The target is a DUF2087 domain-containing protein from Unaquatrovirus, possibly a single domain of it.

Target sequence: MYQNKIYRVTFLIKQLLEFRVIKKSDWEVFDMSPEMDNKTIMRDIAEIKRLMKDIYGYELVYNRNENHYELR

Starting nanobody, numbered sequentially along its chain: QVQLVETGGGLVQAGGSLRLSCATSGFISNVLREGWYRQAPGKERELVASIILGRFINYADSVKGRFTISRDNAKNTISLEMNSLKPDDTAVYYCNILTRGRGRENNWGQGTQVTVSS

The predicted pose of the binder on its target:
């Protein structure tokens, strides 16, 4: 079964706006993992980063100490 | 905490059918993903079938066309109908519900053994 990218990215954006952080393990909702799906996860993150800046003016920044991305 | 109880496992001959059921404790809100996973001895746990965000059904390639996942909201159960069973389907089958609580919460059942003889 194929997962719709629009639904996947929209859900992840909703999570990010609510919790102000997102991490690669959040893709687990879609039965994805960094070990198996890193290219797709990173592509989604790049798109989310662009949308956060273009639509909301937010910067999505990687926090190395917490190992997550956060809105600033 | 969500409690999950699997039933319906057992021994069946190849070509046979089984229906697994997963009863959930009470009404559960904020379900992100729910489904069935399996683990054969010496192997990693793998996806069998899942329902994502209550809308998208995801099947492992090895079970497509043979297995059907469904949810009964009135009974708070998740079912896996397994047809045309093969010896390679032999595994412990686990029900899993991923919810959003204070973080992400994975809830696993104890598992039910499915054994398919040739």
């Amino acid at each position: 079964m194929y997962q719709n990218k629009i639904y996947r990215v929209t859900f992840l954006i909703k999570q990010l706006l609510e919790f102000r952080v997102i991490k690669k393990s959040d893709w687990e909702v879609f039965d994805m993992s960094p070990e198996m799906d890193n290219k797709t996860i990173m592509r989604d993150i790049a798109e989310i980063k662009r949308l956060m800046k273009d639509i909301y003016g937010y910067e999505l920044v990687y926090n190395r100490n917490e190992n997550h991305y956060e809105l600033r | 905490q969500v409690q999950l109880v699997e039933t319906g496992g057992g021994l069946v001959q190849a070509g046979g059918s089984l229906r697994l059921s997963c009863a959930t404790s009470g009404f559960i809100s904020n379900v992100l993903r729910e489904g069935w996973y399996r683990q054969a001895p010496g192997k990693e746990r793998e996806l069998v079938a899942s329902i994502i965000l209550g809308r998208f059904i995801n099947y492992a390639d090895s079970v497509k066309g043979r297995f059907t996942i469904s949810r009964d909201n009135a009974k708070n159960t998740i079912s896996l109908e397994m047809n045309s069973l093969k010896p390679d389907d032999t595994a412990v089958y686990y029900c899993n519900i991923l919810t959003r609580g204070r973080g992400r919460e994975n809830n696993w059942g104890q598992g039910t053994q499915v054994t398919v003889s040739s």

None of these binders has been made or tested, so every structure and binding effect is a prediction.

## Round 1: Gly101Ile

Gly101Ile, in the binder's CDR3, leaves predicted affinity about level. The glycine has no steady partner, whereas the isoleucine rests against target Phe11, Gln15, Asp26 and Val29. The pose shifts, however: binder Arg55 and Arg102 gain polar contacts, while Arg104 loses its salt bridge to target Asp26 and Asn106 its hydrogen bond to target Glu28. Gains and losses may cancel, and the starting design remains the running best.

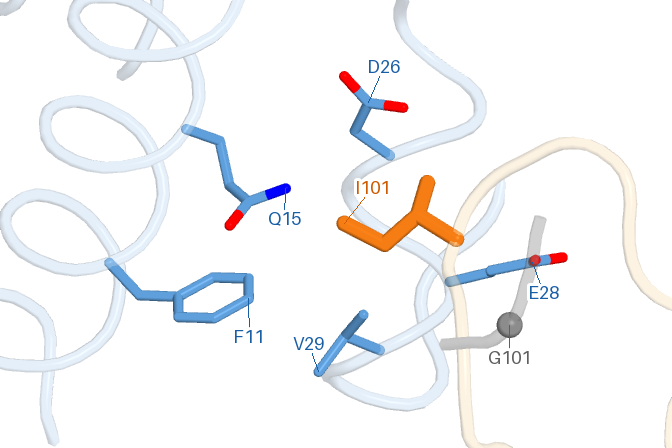
Gly101Ile near target Phe11, Gln15, Asp26 and Val29, with the old binder laid onto the new pose, the old side chain gray, the new one orange and target residues blue. Here and below, any dashes link polar atoms that lie close in one sampled model; the text follows the consensus of the predictions, so the two can differ.

## Round 2: Arg55Val and Phe56Leu

With Arg55Val and Phe56Leu in CDR2, predicted affinity rises. Binder Arg55 only grazes target Tyr7, but valine sits against it. Leu56 keeps the phenylalanine's contact with Tyr7 and also reaches target Asn4. Compact aliphatic groups may fit around this helical tyrosine better, although the two contributions cannot be separated. Both changes enter the running best.

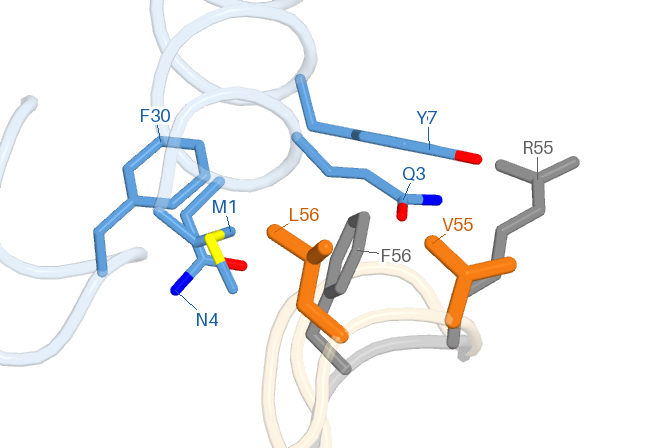
Arg55Val and Phe56Leu beside target Asn4, Tyr7 and Phe30.

## Round 3: Ile52Val

Ile52Val, also in CDR2, is predicted to destabilize the complex. Both side chains lie against target Val29 and Phe30, so no partner is lost. Valine is one carbon shorter and probably fills the space over these hydrophobic residues less completely. The running best keeps isoleucine.

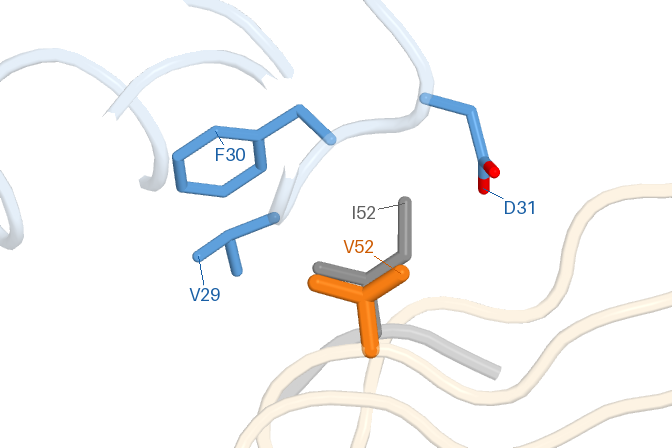
Ile52Val next to target Val29, Phe30 and Asp31.

## Round 4: Ile57Leu

The CDR2 change Ile57Leu comes out ahead in the prediction. Neither isomer has a lasting contact with the target, but the neighboring binder residue Asn58 gains a hydrogen bond to target Asp31. Moving the side chain's branch point away from the backbone may let this stretch settle differently, which would make the benefit indirect. Leu57 is carried forward.

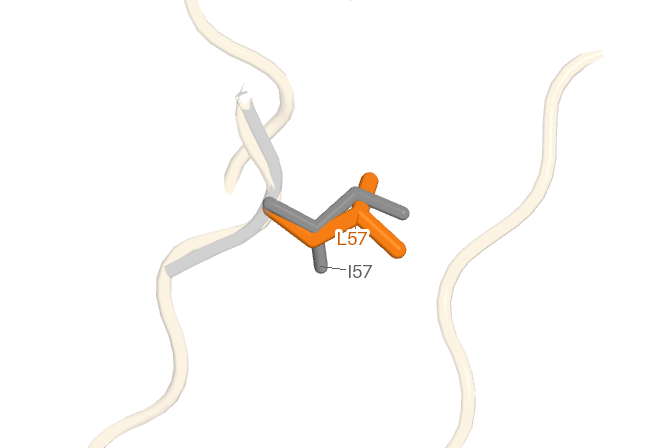
Ile57Leu, with no target residue close enough to be drawn.

## Round 5: Leu53Phe, Val55Gln and Arg104Tyr

Computed binding goes down when Leu53Phe and Val55Gln in CDR2 are combined with Arg104Tyr in CDR3. Binder Phe53 adds target Val29 to the leucine's partners, Phe11 and Phe30, but binder Ile52 loses Val29, perhaps through crowding. Gln55 gives up the valine's contact with target Tyr7. Tyr104 trades a salt bridge with target Asp26 for hydrogen bonds to Gln15 and Asp26 and packing against Asp26 and Val29. The CDR2 losses may outweigh these gains, and none of the changes is kept.

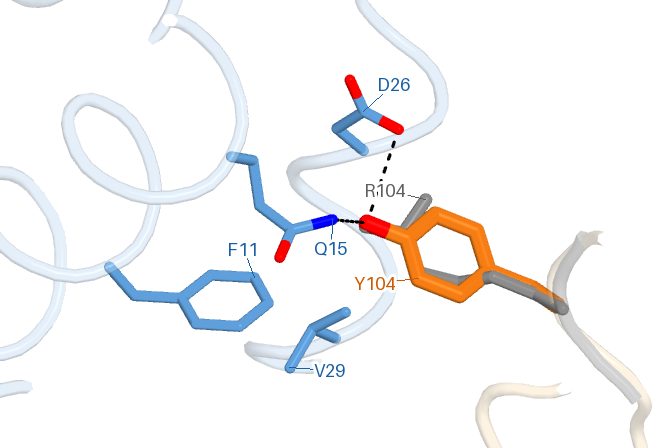
Arg104Tyr among target Phe11, Gln15, Asp26 and Val29.

## Round 6: Ile52Thr, Leu53Phe and Leu56Ile

Ile52Thr, Leu53Phe and Leu56Ile together make predicted affinity fall sharply. The variant cannot be placed reliably on the target, so its contacts are unknown. In the running best, all three CDR2 residues meet target Phe30, with binder Ile52 also on Val29, Leu53 on Phe11, and Leu56 on Asn4 and Tyr7. Adding a hydroxyl while reshaping its neighbors plausibly spoils this hydrophobic cluster. The running best stands.

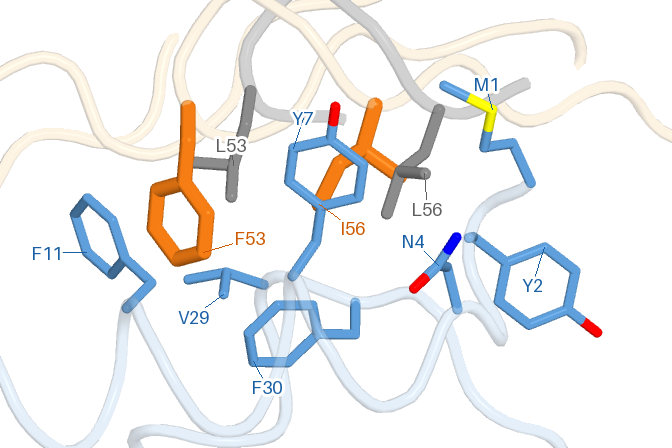
Leu53Phe and Leu56Ile near target Tyr7, Phe11, Val29 and Phe30.

## Round 7: Arg33Phe and Leu56Gly

A variant with Arg33Phe in CDR1 and Leu56Gly in CDR2 is expected to be a much weaker binder. Its position on the target is uncertain. Binder Arg33 normally forms a salt bridge with target Asp31 and a hydrogen bond to the backbone of Glu28, neither of which a phenyl ring can supply. Glycine removes the side chain that covers target Asn4, Tyr7 and Phe30. Either loss could be costly, and both changes are dropped.

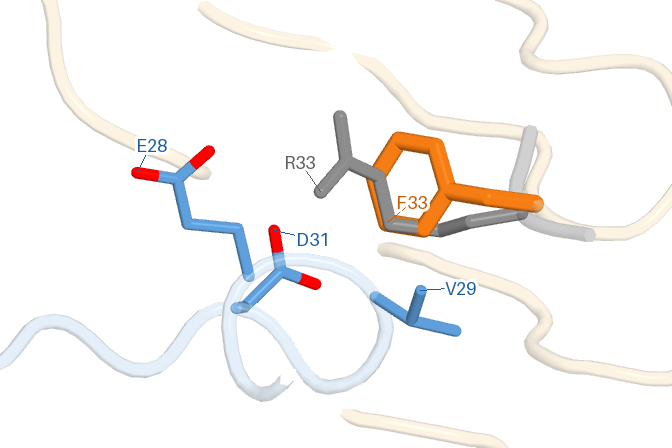
Arg33Phe near target Glu28, Val29 and Asp31, with the variant laid onto the earlier design's pose.

## Round 8: Leu32Thr

Leu32Thr in CDR1 comes out behind in the prediction. Threonine still touches target Phe11 and Val29, and binder Arg33 even gains contact with Val29. The likely cost is in the quality of the packing, since a shorter side chain bearing a hydroxyl offers these nonpolar partners less hydrophobic surface. Leucine stays.

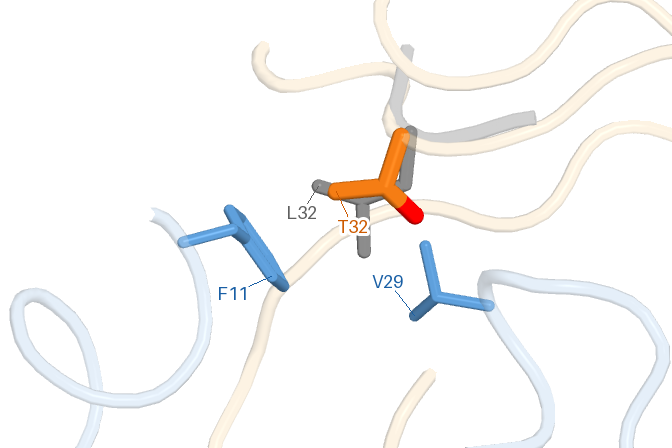
Leu32Thr against target Phe11 and Val29.

## Round 9: Arg33Met and Arg104Lys

Arg33Met in CDR1 and Arg104Lys in CDR3 are predicted to destabilize the complex severely. The nanobody adopts a different pose, without the salt bridges from these positions to target Asp31 and Asp26. Binder Met33 merely brushes target Ile55, and Lys104 lies against target Asp54, hydrogen-bonding to its backbone. Together with round 7, this suggests that Arg33 helps fix the binding site, though neither round changes it alone. The running best is unchanged.

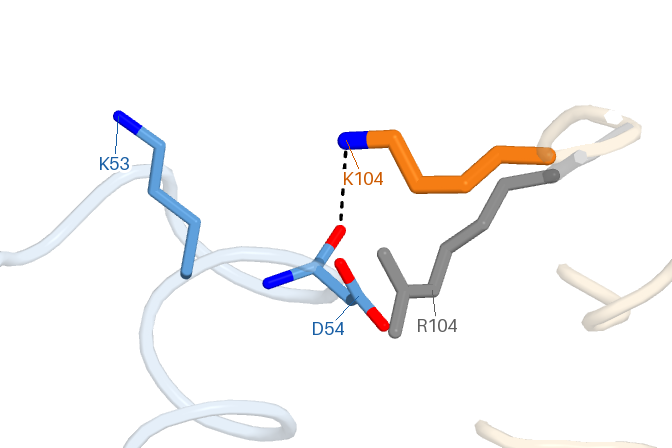
Arg104Lys beside target Lys53 and Asp54, with the old binder laid onto the new pose.

## Round 10: Leu56Asn, Leu98Val and Arg104Thr

Computed binding goes down steeply with Leu56Asn in CDR2 and Leu98Val and Arg104Thr in CDR3. No dependable arrangement of the complex emerges. The changes put a polar amide where binder Leu56 meets target Tyr7 and Phe30, shorten the side chain resting on target Val29, and remove the charge paired with target Asp26. Several supports may be weakened at once, and all three changes are discarded.

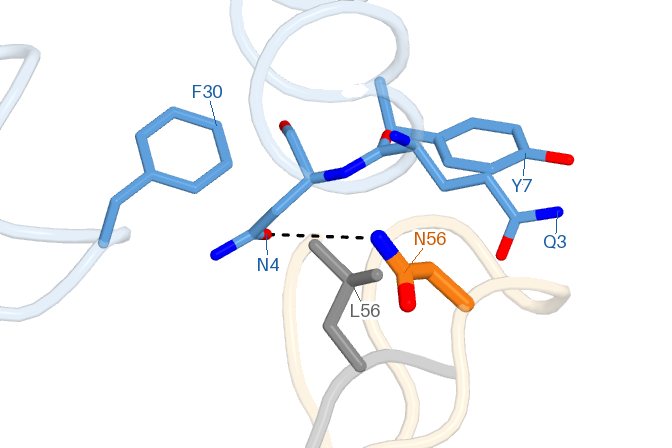
Leu56Asn near target Asn4, Tyr7 and Phe30.

## Round 11: Asn58His, Leu98Ile and Arg100Asn

Predicted affinity falls with Asn58His in CDR2 and Leu98Ile and Arg100Asn in CDR3. Binder His58 keeps the hydrogen bond to target Asp31, and Ile98 reaches target Glu28 as well as Val29. Asn100 only skims target Gln15, whereas the arginine lies against Phe19 and pairs with Glu18, albeit near the like charge of Lys14. Binder Arg33 and Tyr37 also lose their hydrogen bonds to the target's Glu28 backbone and Asp31, respectively. These losses probably outweigh the added packing, and nothing is carried forward.

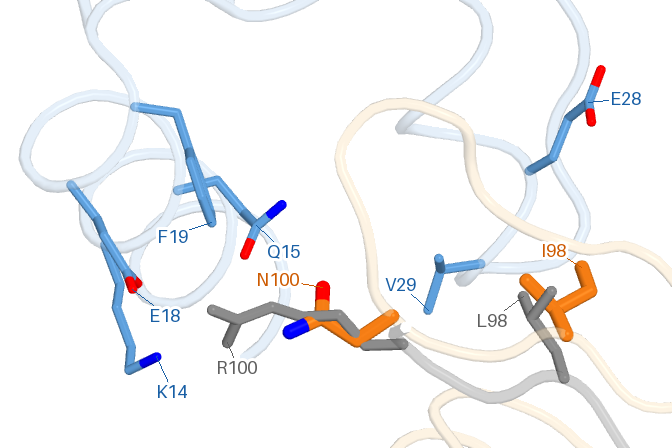
Arg100Asn and Leu98Ile with target Gln15, Glu18, Phe19, Glu28 and Val29.

## Round 12: Ile52Val

Ile52Val, now tried with Leu57 in place, is again expected to give a weaker binder. Valine retains target Val29 and Phe30 as partners, while binder Leu56 slips away from target Asn4. The repeated result supports the inference that this site needs the isoleucine's extra carbon. Ile52 remains.

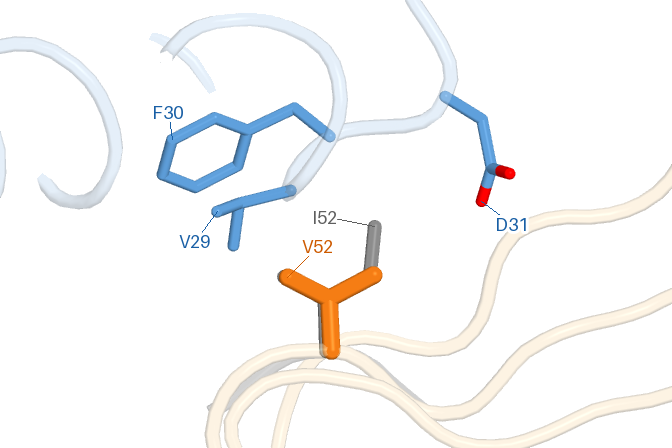
Ile52Val beside target Val29, Phe30 and Asp31.

## Round 13: Ile52Val, Val55Gly and Arg104Tyr

The combination of Ile52Val, Val55Gly and Arg104Tyr comes out far behind in the prediction. Binder Val52 keeps its partners, but Gly55 loses target Tyr7, and Tyr104 rests on target Asp26 and Val29 with no hydrogen bond to replace the salt bridge. Binder Arg33 and Tyr37 gain packing against target Asp31, yet Asn58 loses its hydrogen bond there and Arg100 parts from target Glu18 and Lys14. Ile52Val is already unfavorable alone, and trimming CDR2 further may compound it. The running best holds.

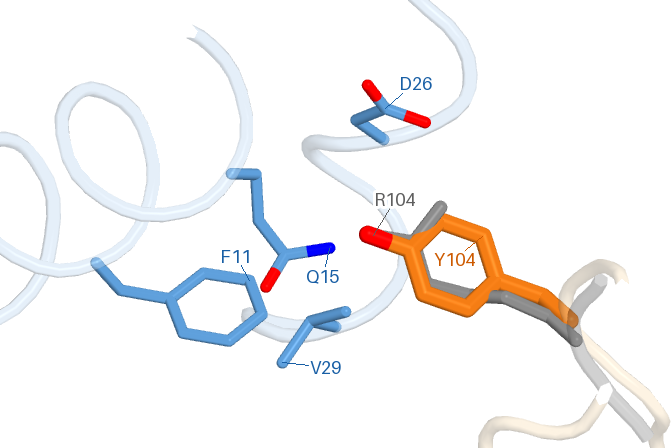
Arg104Tyr near target Phe11, Gln15, Asp26 and Val29.

## Round 14: Thr99Ser, Gly101Ile and Arg104Tyr

Thr99Ser, Gly101Ile and Arg104Tyr, all in CDR3, are predicted to stabilize the complex. Binder Ser99, like the threonine, has no steady partner, and Ile101 only grazes target Phe19. In place of the arginine's salt bridge, Tyr104 hydrogen-bonds to target Asp26 and lies against Asp26 and Val29. Binder Tyr37 adds packing with target Asp31, while Arg100 leaves both the attraction of target Glu18 and the repulsion of Lys14.

Tyrosine plausibly suits a spot where an acid adjoins a hydrophobic residue, and its earlier appearances both came with altered CDR2 packing. It is never tried alone, however, so the credit belongs to the set. All three changes join the running best.

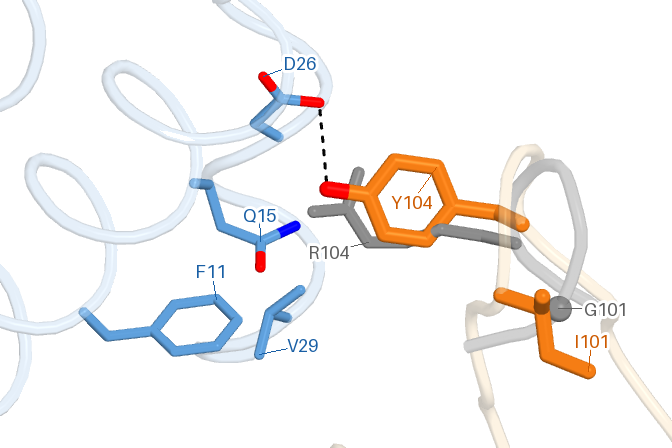
Arg104Tyr and Gly101Ile with target Phe11, Gln15, Asp26 and Val29.

## Round 15: Ser29Pro, Glu105Tyr and Asn106Thr

Computed binding is essentially unchanged by Ser29Pro in CDR1 with Glu105Tyr and Asn106Thr in CDR3. None of these binder positions holds a steady contact with the target before or after, which may explain why such different chemistry is tolerated. The changes are not adopted.

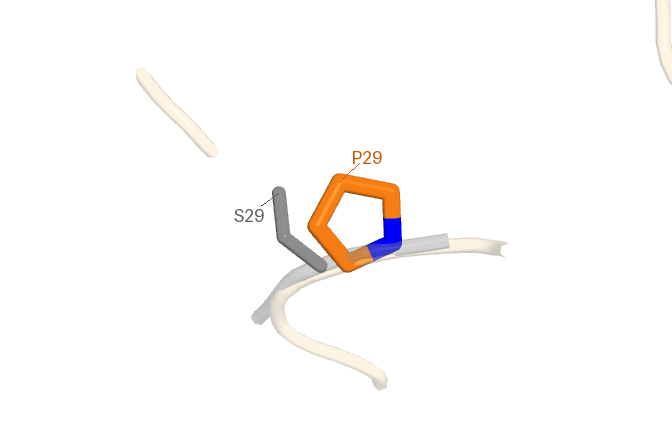
Ser29Pro, with no target residue near enough to be drawn.

## Round 16: Ser50Asn, Arg100Lys and Tyr104Asp

With Ser50Asn in CDR2 and Arg100Lys and Tyr104Asp in CDR3, predicted affinity falls a long way. Binder Asn50 preserves the hydrogen bond to target Asp31, but Leu47 and Asn58 lose their hold on that residue. Lys100 leaves target Phe19, and Asp104 loses target Asp26 and Val29, possibly repelled by the acid. Binder Ile101 takes up contact with those two residues and Arg102 bonds to the backbone of target Val21, apparently without making up the loss. The running best is retained.

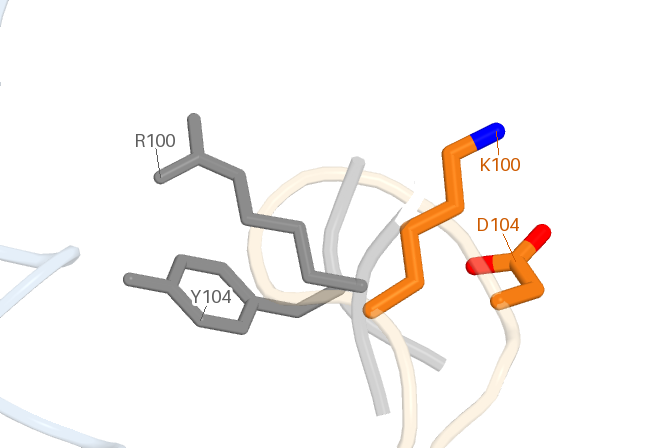
Tyr104Asp and Arg100Lys, with the old binder laid onto the new pose and no target residue close enough to be drawn.

## Round 17: Ile52Val and Asn58Leu

Pairing Ile52Val with Asn58Leu in CDR2 is expected to yield a weaker binder. Binder Val52 still meets target Val29 and Phe30, and Leu58 exchanges the hydrogen bond to target Asp31 for contact with Phe30. Because Ile52Val is unfavorable by itself, the leucine's own effect is unclear, but it does not rescue the variant. Neither change is kept.

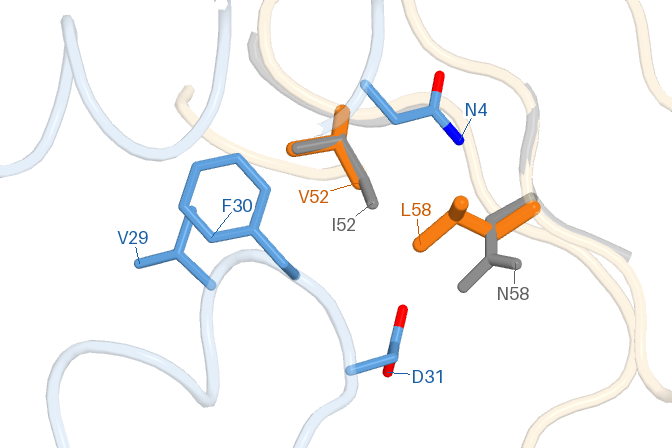
Ile52Val and Asn58Leu near target Val29, Phe30 and Asp31.

## What the predictions favor

The overall best is the round 14 design, carrying Arg55Val, Phe56Leu, Ile57Leu, Thr99Ser, Gly101Ile and Arg104Tyr. It is expected to be a much stronger binder than the starting nanobody, although confidence in its modelled interface is only moderate.

Final sequence: QVQLVETGGGLVQAGGSLRLSCATSGFISNVLREGWYRQAPGKERELVASIILGVLLNYADSVKGRFTISRDNAKNTISLEMNSLKPDDTAVYYCNILSRIRGYENNWGQGTQVTVSS

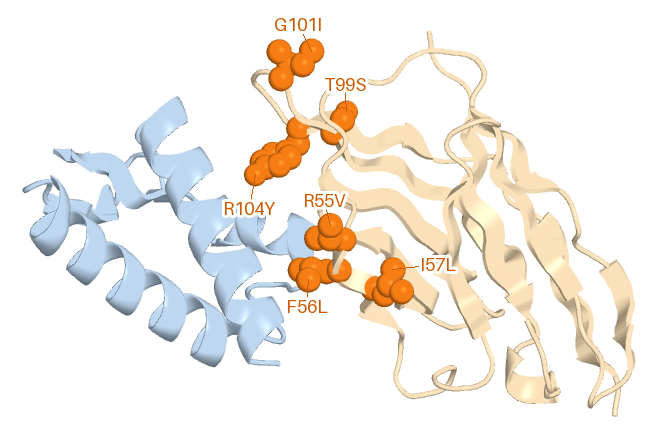
The whole final complex, with the target pale blue, the binder pale orange and the side chains that differ from the start as orange spheres.

The predictions favor close aliphatic packing over the target's helical patch of Tyr7, Phe11, Val29 and Phe30. Binder Leu32, Ile52, Leu53, Val55, Leu56 and Leu98 provide it, with the clearest evidence for leucine at 32 and isoleucine at 52. Leucine is also preferred at binder position 57, apparently for an indirect reason.

Beside this patch, the target's loop residue Asp31 calls for a positive charge and hydrogen-bond donors, supplied by binder Arg33, Tyr37, Ser50 and Asn58, with Leu47 packed alongside. In CDR3, the favored design has Ser99 and Ile101, lays Arg100 against target Phe19, and uses Tyr104 to offer a hydroxyl to target Asp26 and a ring to Val29.

The predictions argue against shortening the hydrophobic side chains or making them polar, replacing binder Arg33, and placing an acid opposite target Asp26, though much of this evidence comes from combined changes. They also give little reason to add contacts at the expense of those already holding the pose.